# Reshaping a nanobody against an ArsR-type domain

The target is an HTH arsR-type domain-containing protein from Persicobacteraceae.

Target sequence: MSEQTNHEELLTAEQEANLEKAANMIKSIANPIRLGIVWLLKDGKEMSVSELHKGMGLDQGMVSHYIARMKAQGILNCRKEGKKNLYYIEHKKILNVFKCMKI

Starting nanobody, numbered sequentially along the chain: QVQLVESGGGLVQAGGSLRLSCAASGIIFMIEIIGWYRQAPGKERELVAGIEWDGDDTYYADSVKGRFTISRDNAKNTVYLQMNSLKPEDTAVYYCAAAAAGGPFEDYWGQGTQVTVSS

Computed backbone of the complex, before any changes:
């Protein structure tokens, strides 16, 4: 007779909440343009919208939209420097995606 | 390459409606977001509305929220801008534009279509 307990595979409420947060974080970067923005801001960099769109090689309007969306999702934040906003990565753990993909 | 061809511009009275179309062709799987810019004489070009090619995300400039609606028909590879409650200040050349990521990131632009709203 074995009394060794096998683990049940039911998700706890805490595990479900964590999976939802992870899924939302993944969705927030799940295209090449969003990932490009994160890439440009890696290693503690802070950049204005003007610097980011030039680095991306894309028009400022669409890049600004992505930045605003990613800020609203909590991935990016900004600080004021003079008349401009400098954007940076709020949740630096997102950079681990590049490590996992060996990029 | 991606080609974008606009249609549907014209002259309309204030309070009227127009629907712009943008047909995309070529290597369209590279498109991440597509939308509409406008440029009035003497003004800088501005993004008016955008939609993710394969997603649900949309964008509207504050000046057009509630009046303009962007949509797409994936079967026709076409994006639409429904413009309602038009005002004289909506008068501009409207450009379809797409941001693509199939190698280098690259913008593609249509030729533009004139929208004129008379008072």
């Amino acid at each position: 007779m074995s009394e060794q307990t096998n683990h049940e595979e039911l998700l706890t409420a805490e595990q479900e909440a964590n999976l939802e947060k992870a899924a939302n974080m993944i969705k927030s970067i799940a295209n090449p343009i969003r990932l490009g923005i994160v890439w440009l801001l890696k290693d503690g960099k802070e950049m204005s919208v003007s610097e980011l769109h030039k680095g991306m090689g894309l028009d400022q309007g669409m890049v600004s939209h992505y930045i605003a969306r990613m800020k609203a999702q909590g991935i990016l934040n900004c600080r004021k420097e003079g008349k401009k906003n400098l954007y940076y990565i709020e949740h630096k753990k997102i950079l681990n995606v590049f490590k996992c993909m060996k990029i | 390459q991606v080609q974008l061809v606009e249609s549907g511009g014209g002259l309309v009275q204030a309070g009227g409606s127009l629907r712009l179309s943008c047909a995309a062709s070529g290597i369209i799987f590279m498109i991440e977001i597509i939308g509409w810019y406008r440029q009035a004489p003497g003004k800088e070009r501005e993004l008016v509305a955008g939609i993710e090619w394969d997603g649900d995300d949309t964008y509207y400039a504050d000046s057009v929220k509630g009046r303009f609606t962007i949509s797409r028909d994936n079967a026709k590879n076409t994006v639409y801008l429904q413009m309602n409650s038009l005002k004289p200040e909506d008068t501009a050349v409207y450009y379809c534009a797409a941001a693509a990521a199939g190698g280098p990131f690259e913008d593609y632009w249509g030729q533009g279509t004139q929208v004129t709203v008379s008072s």

All structures and binding effects here are computed, and none is measured.

## Round 1

What happens with G35D in CDR1, Y59D in CDR2, and A101K and D107S in CDR3? The variant ranks far lower than the starting design, which stays in place. Originally, binder Tyr59 rests against target His65, Ala101 against target Pro32, and Asp107 against target Leu58 and Asp59. No reliable pose emerges afterward, and the four effects cannot be separated.

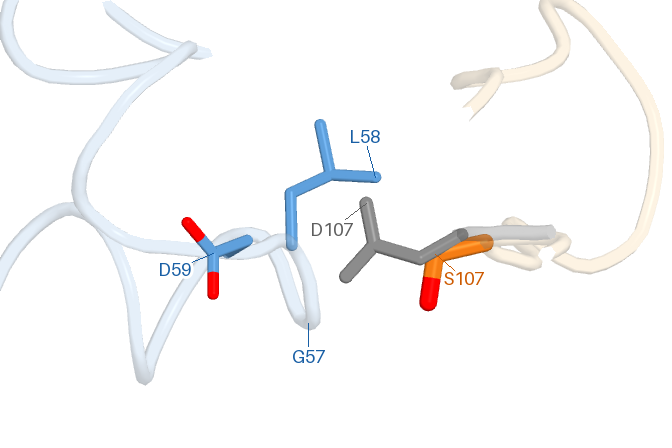
D107S is overlaid on the earlier pose near target Gly57, Leu58 and Asp59, with the old side chain gray, the new one orange and target residues blue. These views use one predicted model apiece and draw its polar contacts as dashes; the text goes by what most predictions agree on, which may be fewer bonds.

## Round 2

How does E32R in CDR1 fare with A101P, F105V and E106A in CDR3? Predicted affinity falls sharply, and the set is dropped. Binder Phe105 ordinarily covers a greasy patch of target Pro32, Ile33, Met56 and Leu58. Valine may be too short for that job, though four replacements and an uncertain pose leave the cause open.

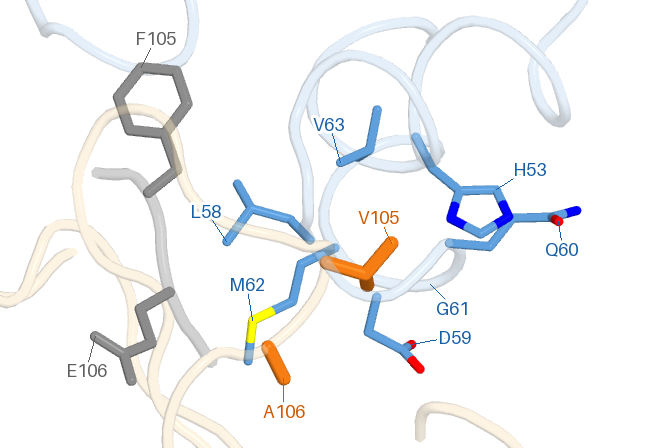
F105V and E106A are overlaid on the earlier pose near target Leu58, Asp59 and Met62.

## Round 3

What about T58M in CDR2 with E106W in CDR3? The pair is predicted to bind much worse and is discarded. Binder Thr58 hydrogen-bonds to target Arg69 through its backbone, while Glu106 only grazes target Gly57 and Leu58. Neither contact obviously depends on the side chain, and no dependable pose explains the loss.

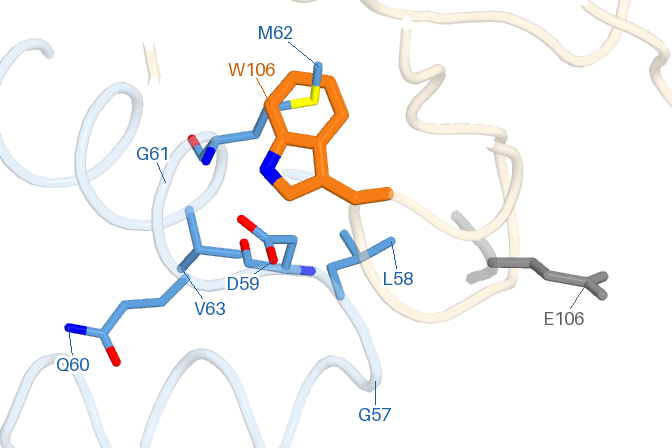
E106W is overlaid on the earlier pose near target Gly57, Leu58 and Asp59.

## Round 4

Where do Y59L in CDR2 and A101Q in CDR3 lead? They rank far lower, so the starting design remains. Binder position 59 gives up the ring that lies against target His65, and position 101 becomes larger and polar beside target Pro32. Either could matter, and the variant cannot be placed with confidence.

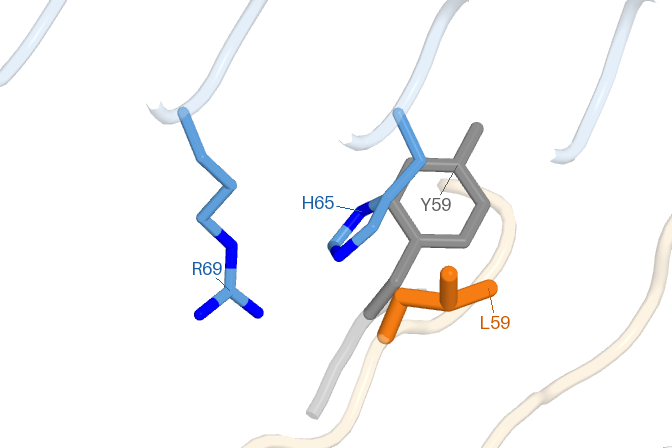
Y59L is shown with target His65 and Arg69.

## Round 5

What follows from E32Y in CDR1 with E106R and D107M in CDR3? This variant is predicted to bind more tightly and becomes the best design so far. Binder Tyr32 keeps glutamate's contacts with target Pro32 and Ile33 and adds Asn31. Met107 loses a hydrogen bond to the backbone of target Asp59 but reaches Met62, while Arg106 remains peripheral.

Two acids on largely nonpolar surfaces give way to side chains that pack well, which may outweigh losing the salt bridge from framework Arg45 to target Asp59. The credit belongs to the set.

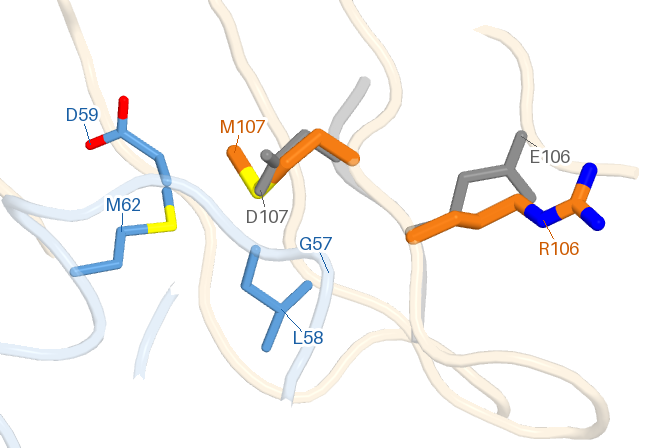
D107M and E106R are shown with target Gly57, Leu58, Asp59 and Met62.

## Round 6

What comes of D54Y in CDR2 with A99K, F105W and R106Y in CDR3? Predicted affinity falls steeply, and none is kept. Binder Ala99 and Phe105 both touch target Leu58, so lysine and tryptophan bring charge and bulk to a hydrophobic spot. Crowding is plausible, but there is no trustworthy pose to check.

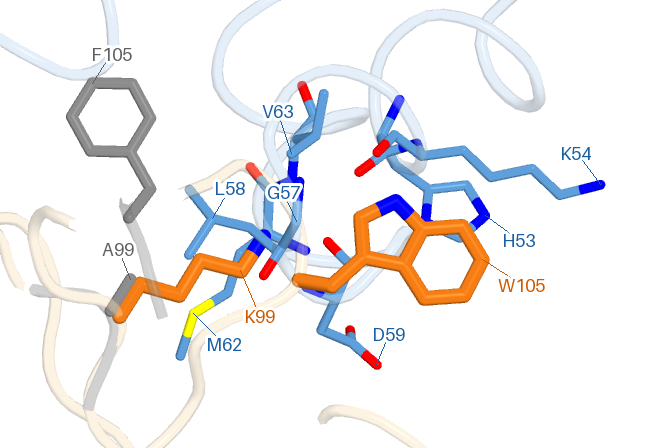
F105W and A99K are overlaid on the earlier pose near target Gly57, Leu58 and Met62.

## Round 7

How do Y32V and G35D in CDR1 combine with F105R and R106S in CDR3? The result is far inferior by the score and is set aside. Both binder rings that cover target Pro32 and Ile33 disappear, one in favor of a charged group. That may be why no clear pose forms, although the other replacements could contribute.

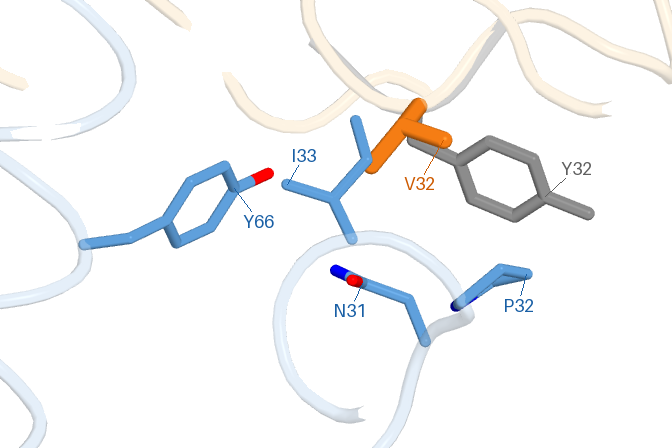
Y32V is overlaid on the earlier pose near target Asn31, Pro32 and Ile33.

## Round 8

What does F105L in CDR3 do alone? It is predicted to bind more weakly, so phenylalanine stays. Leucine still meets target Pro32, Ile33 and Leu58 but no longer reaches Met56. Thinner coverage may be the cost here, though hydrogen bonding to target His65 also shifts from binder Asp57 to Glu52.

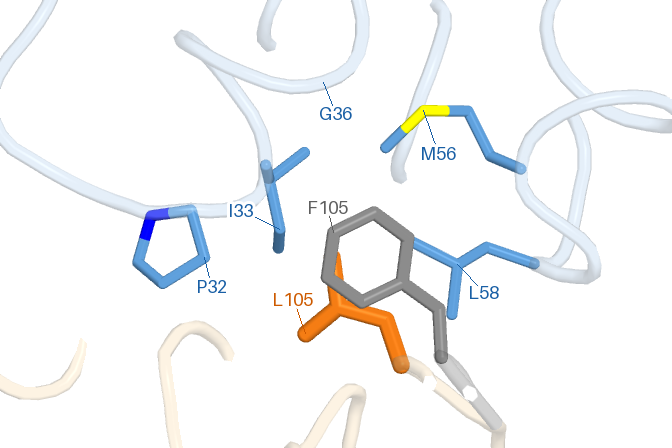
F105L is shown with target Pro32, Ile33, Met56 and Leu58.

## Round 9

And A97L, at the base of CDR3? It ranks far lower and is not retained. Binder Ala97 just brushes target Met62, and the leucine variant has no convincing pose. A light contact need not mean spare room: the larger side chain may crowd the target or the nanobody itself.

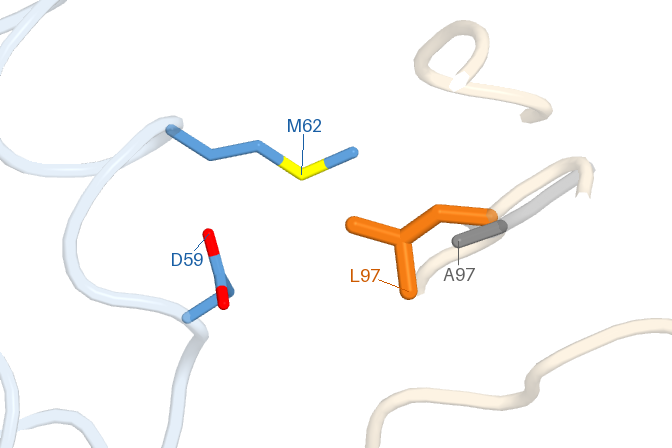
A97L is overlaid on the earlier pose near target Asp59 and Met62.

## Round 10

How does Y59H in CDR2 compare? Predicted affinity falls, and tyrosine is retained. Histidine still lies against target His65 and even adds a hydrogen bond to it, but framework Leu47 loses contact with target Met62. The new bond apparently does not compensate for a smaller ring and reduced packing.

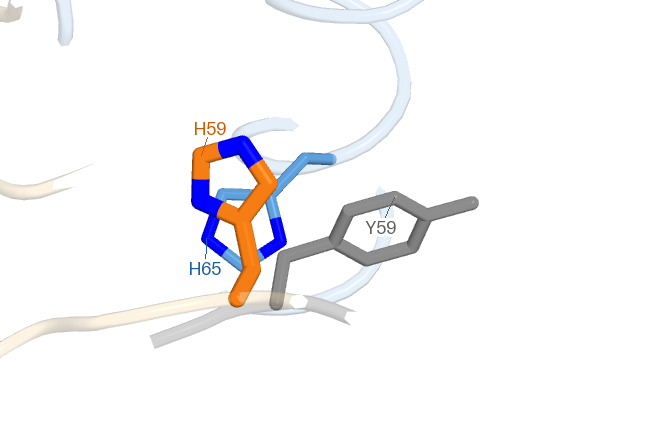
Y59H is shown with target His65.

## Round 11

What is the effect of A99W in CDR3? The variant is predicted to bind far more weakly and is dropped. Binder Ala99 sits against target Leu58, whereas the tryptophan version finds no reliable placement. The likely problem is size, since even hydrophobic surroundings cannot accept a ring without space for it.

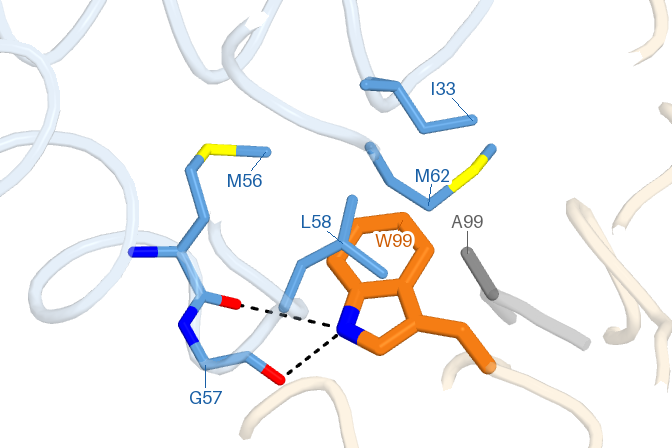
A99W is shown with target Ile33, Leu58 and Met62.

## Round 12

What changes with D57Y in CDR2? The ranking is about level, and the best design so far stands. Binder Asp57 forms salt bridges with target Arg34 and Arg69. Tyrosine instead leans on target Tyr66 and Arg69 and hydrogen-bonds to the backbone of His65, while binder Glu52 gains contacts with Tyr66. These gains seem to offset the lost charge pairs.

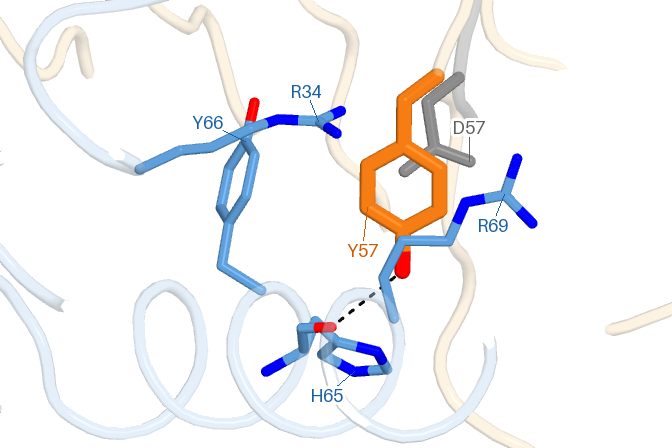
D57Y is shown with target Arg34, His65, Tyr66 and Arg69.

## Round 13

What if Y32Q in CDR1 accompanies F105L in CDR3? The pair is predicted to bind worse and is left behind. F105L alone also ranks lower but keeps a defined pose, which this variant lacks. The difference suggests that binder Tyr32 helps seat the nanobody on target Asn31, Pro32 and Ile33.

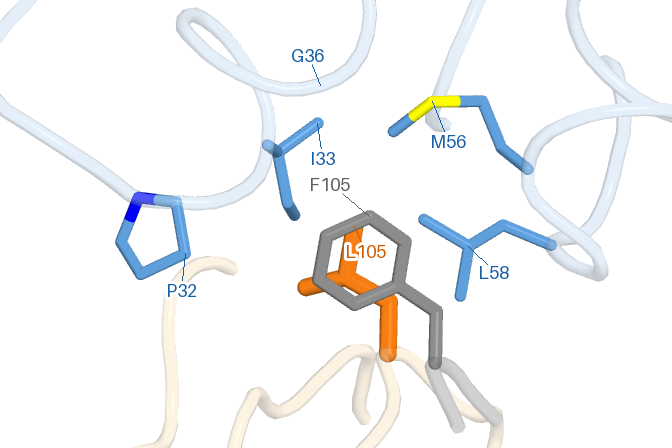
F105L is shown with target Pro32, Ile33, Met56 and Leu58.

## Round 14

How does I33D in CDR1 turn out? Predicted affinity rises, making this the best design so far. Like isoleucine, binder Asp33 touches target Met62 and Tyr66, but it also hydrogen-bonds to Tyr66. Binder Glu52 gains contacts with target His65 and Tyr66, while framework Tyr37 and Leu47 lose Met62. A tyrosine hydroxyl is a natural partner for a carboxylate, which may explain the gain.

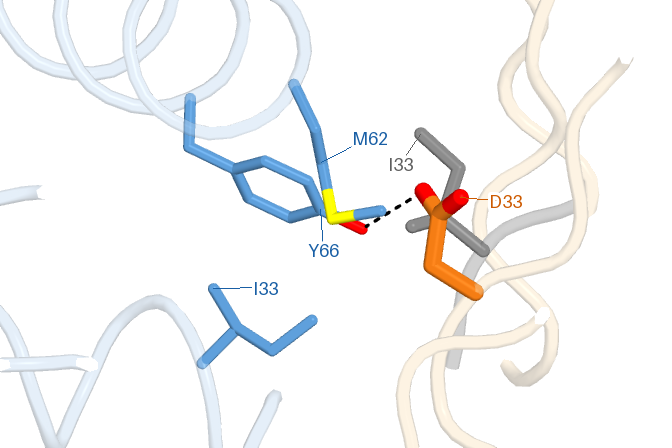
I33D is shown with target Ile33, Met62 and Tyr66.

## Round 15

What do A99V and M107E bring to CDR3? They rank much lower and are not adopted. Binder Val99 adds target Ile33 to its contacts with Leu58 and Met62, and Glu107 hydrogen-bonds to the backbone of target Asp59. However, the pose shifts and binder Asp33 leaves target Met62. Extra bulk at 99, or an acid beside target Asp59, could be responsible.

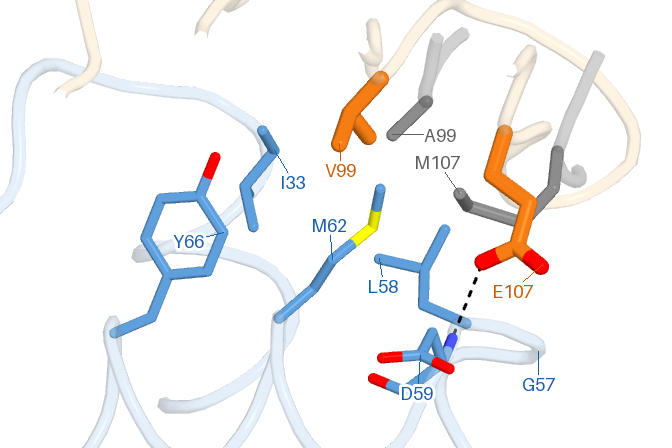
M107E and A99V are shown with target Ile33, Leu58, Asp59 and Met62.

## Round 16

What results from G55T and D57N in CDR2 with P104S and F105L in CDR3? The combination is superior by the score and is carried forward. Binder Thr55 lightly touches target Arg34, Asn57 gives up a salt bridge to target Arg69, and Ser104 makes no lasting contact. Leu105 again misses target Met56.

These contacts do not explain the gain. Since F105L alone ranks lower in an earlier design, its effect may depend on context, or its companions may outweigh it.

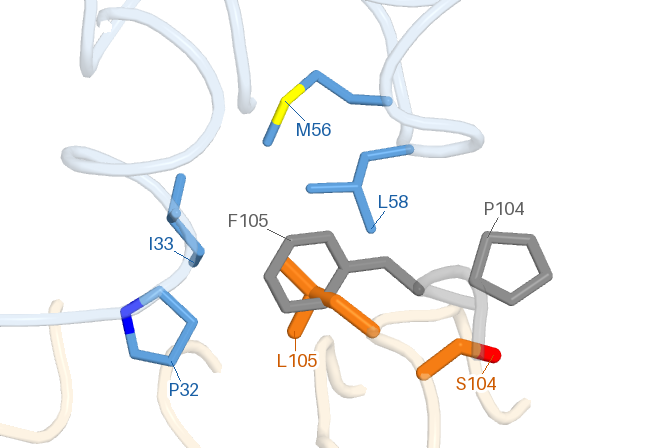
F105L and P104S are shown with target Pro32, Ile33, Met56 and Leu58.

## Round 17

Where does A101L in CDR3 land? Predicted affinity is essentially unchanged, so alanine stays. In the current pose, neither side chain holds a contact with the target, which fits the result. Binder Tyr59 picks up target Met62 without an evident benefit.

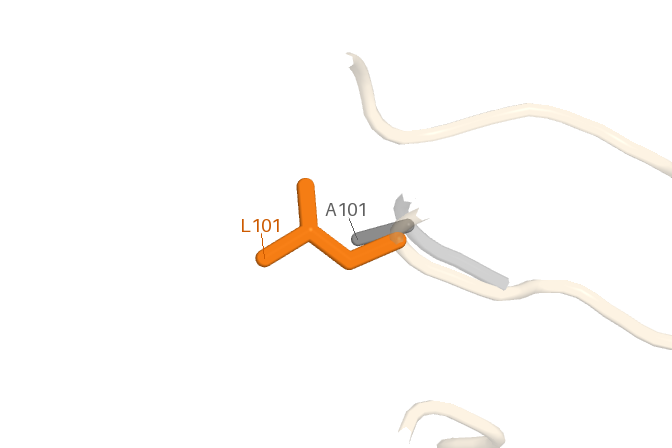
A101L is shown with no target residue close enough to draw.

## Round 18

What about Y32L in CDR1 with E52V and D54T in CDR2? The variant is predicted to bind far worse and is discarded. Binder Glu52 now forms salt bridges with target Arg34 and Arg69 and hydrogen-bonds to His65, while Asp54 engages target Arg34 and Asn31. Removing both acids along with the Tyr32 ring probably strips away several anchors, and no credible pose remains.

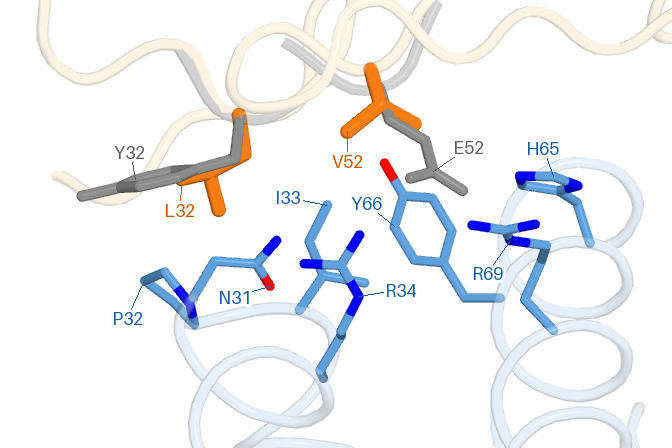
E52V and Y32L are overlaid on the earlier pose near target Pro32, Arg34, His65 and Arg69.

## Round 19

How do F29S and I34V in CDR1 perform? The pair ranks higher and is kept. Neither position holds a contact with the target before or after, though binder Tyr59 gains target Met62. That contact also appears in round 17 without benefit, so the cause is unclear and may involve loop shape.

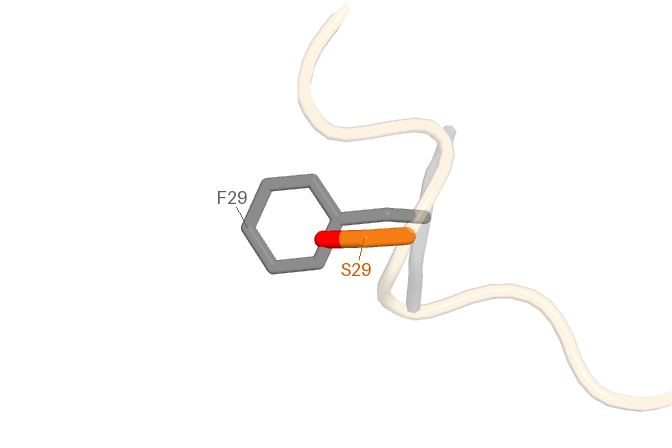
F29S is shown with no target residue close enough to draw.

## What this target wants

The round 19 design is the overall best, combining the replacements from rounds 5, 14, 16 and 19. It ranks far higher than the start, with moderate confidence in its predicted interface.

Final sequence: QVQLVESGGGLVQAGGSLRLSCAASGIISMIYDVGWYRQAPGKERELVAGIEWDTDNTYYADSVKGRFTISRDNAKNTVYLQMNSLKPEDTAVYYCAAAAAGGSLRMYWGQGTQVTVSS

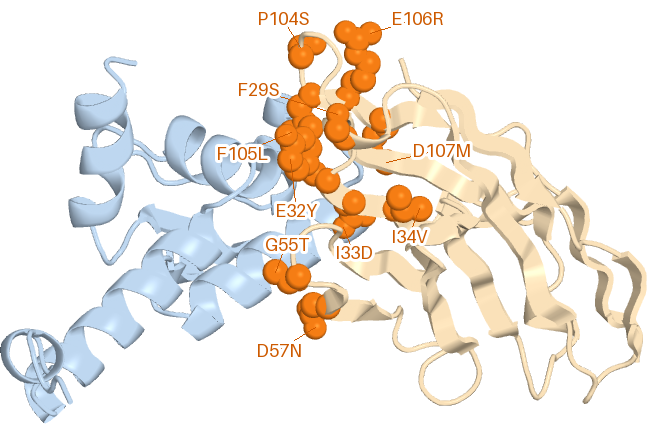
The final complex shows the target in pale blue and the binder in pale orange, with side chains that differ from the start as orange spheres.

The predictions favor hydrophobic cover over target Pro32, Ile33, Leu58 and Met62, supplied by tyrosine at binder position 32, leucine or phenylalanine at 105, and methionine at 107. Tyrosine at binder position 59 suits target His65, while framework Tyr37 and Leu47 rest against target Asp59 and Gly61.

On the polar side, they favor acids: binder Asp33 for target Tyr66, and Glu52 and Asp54 for the region around target Arg34 and Arg69. Binder position 57 can do without its charge.

They disfavor enlarging binder Ala97 or Ala99 and shrinking Tyr59. Removing the Tyr32 ring, placing an acid at 35, or returning one to 107 also looks risky, although that evidence comes only from combined replacements.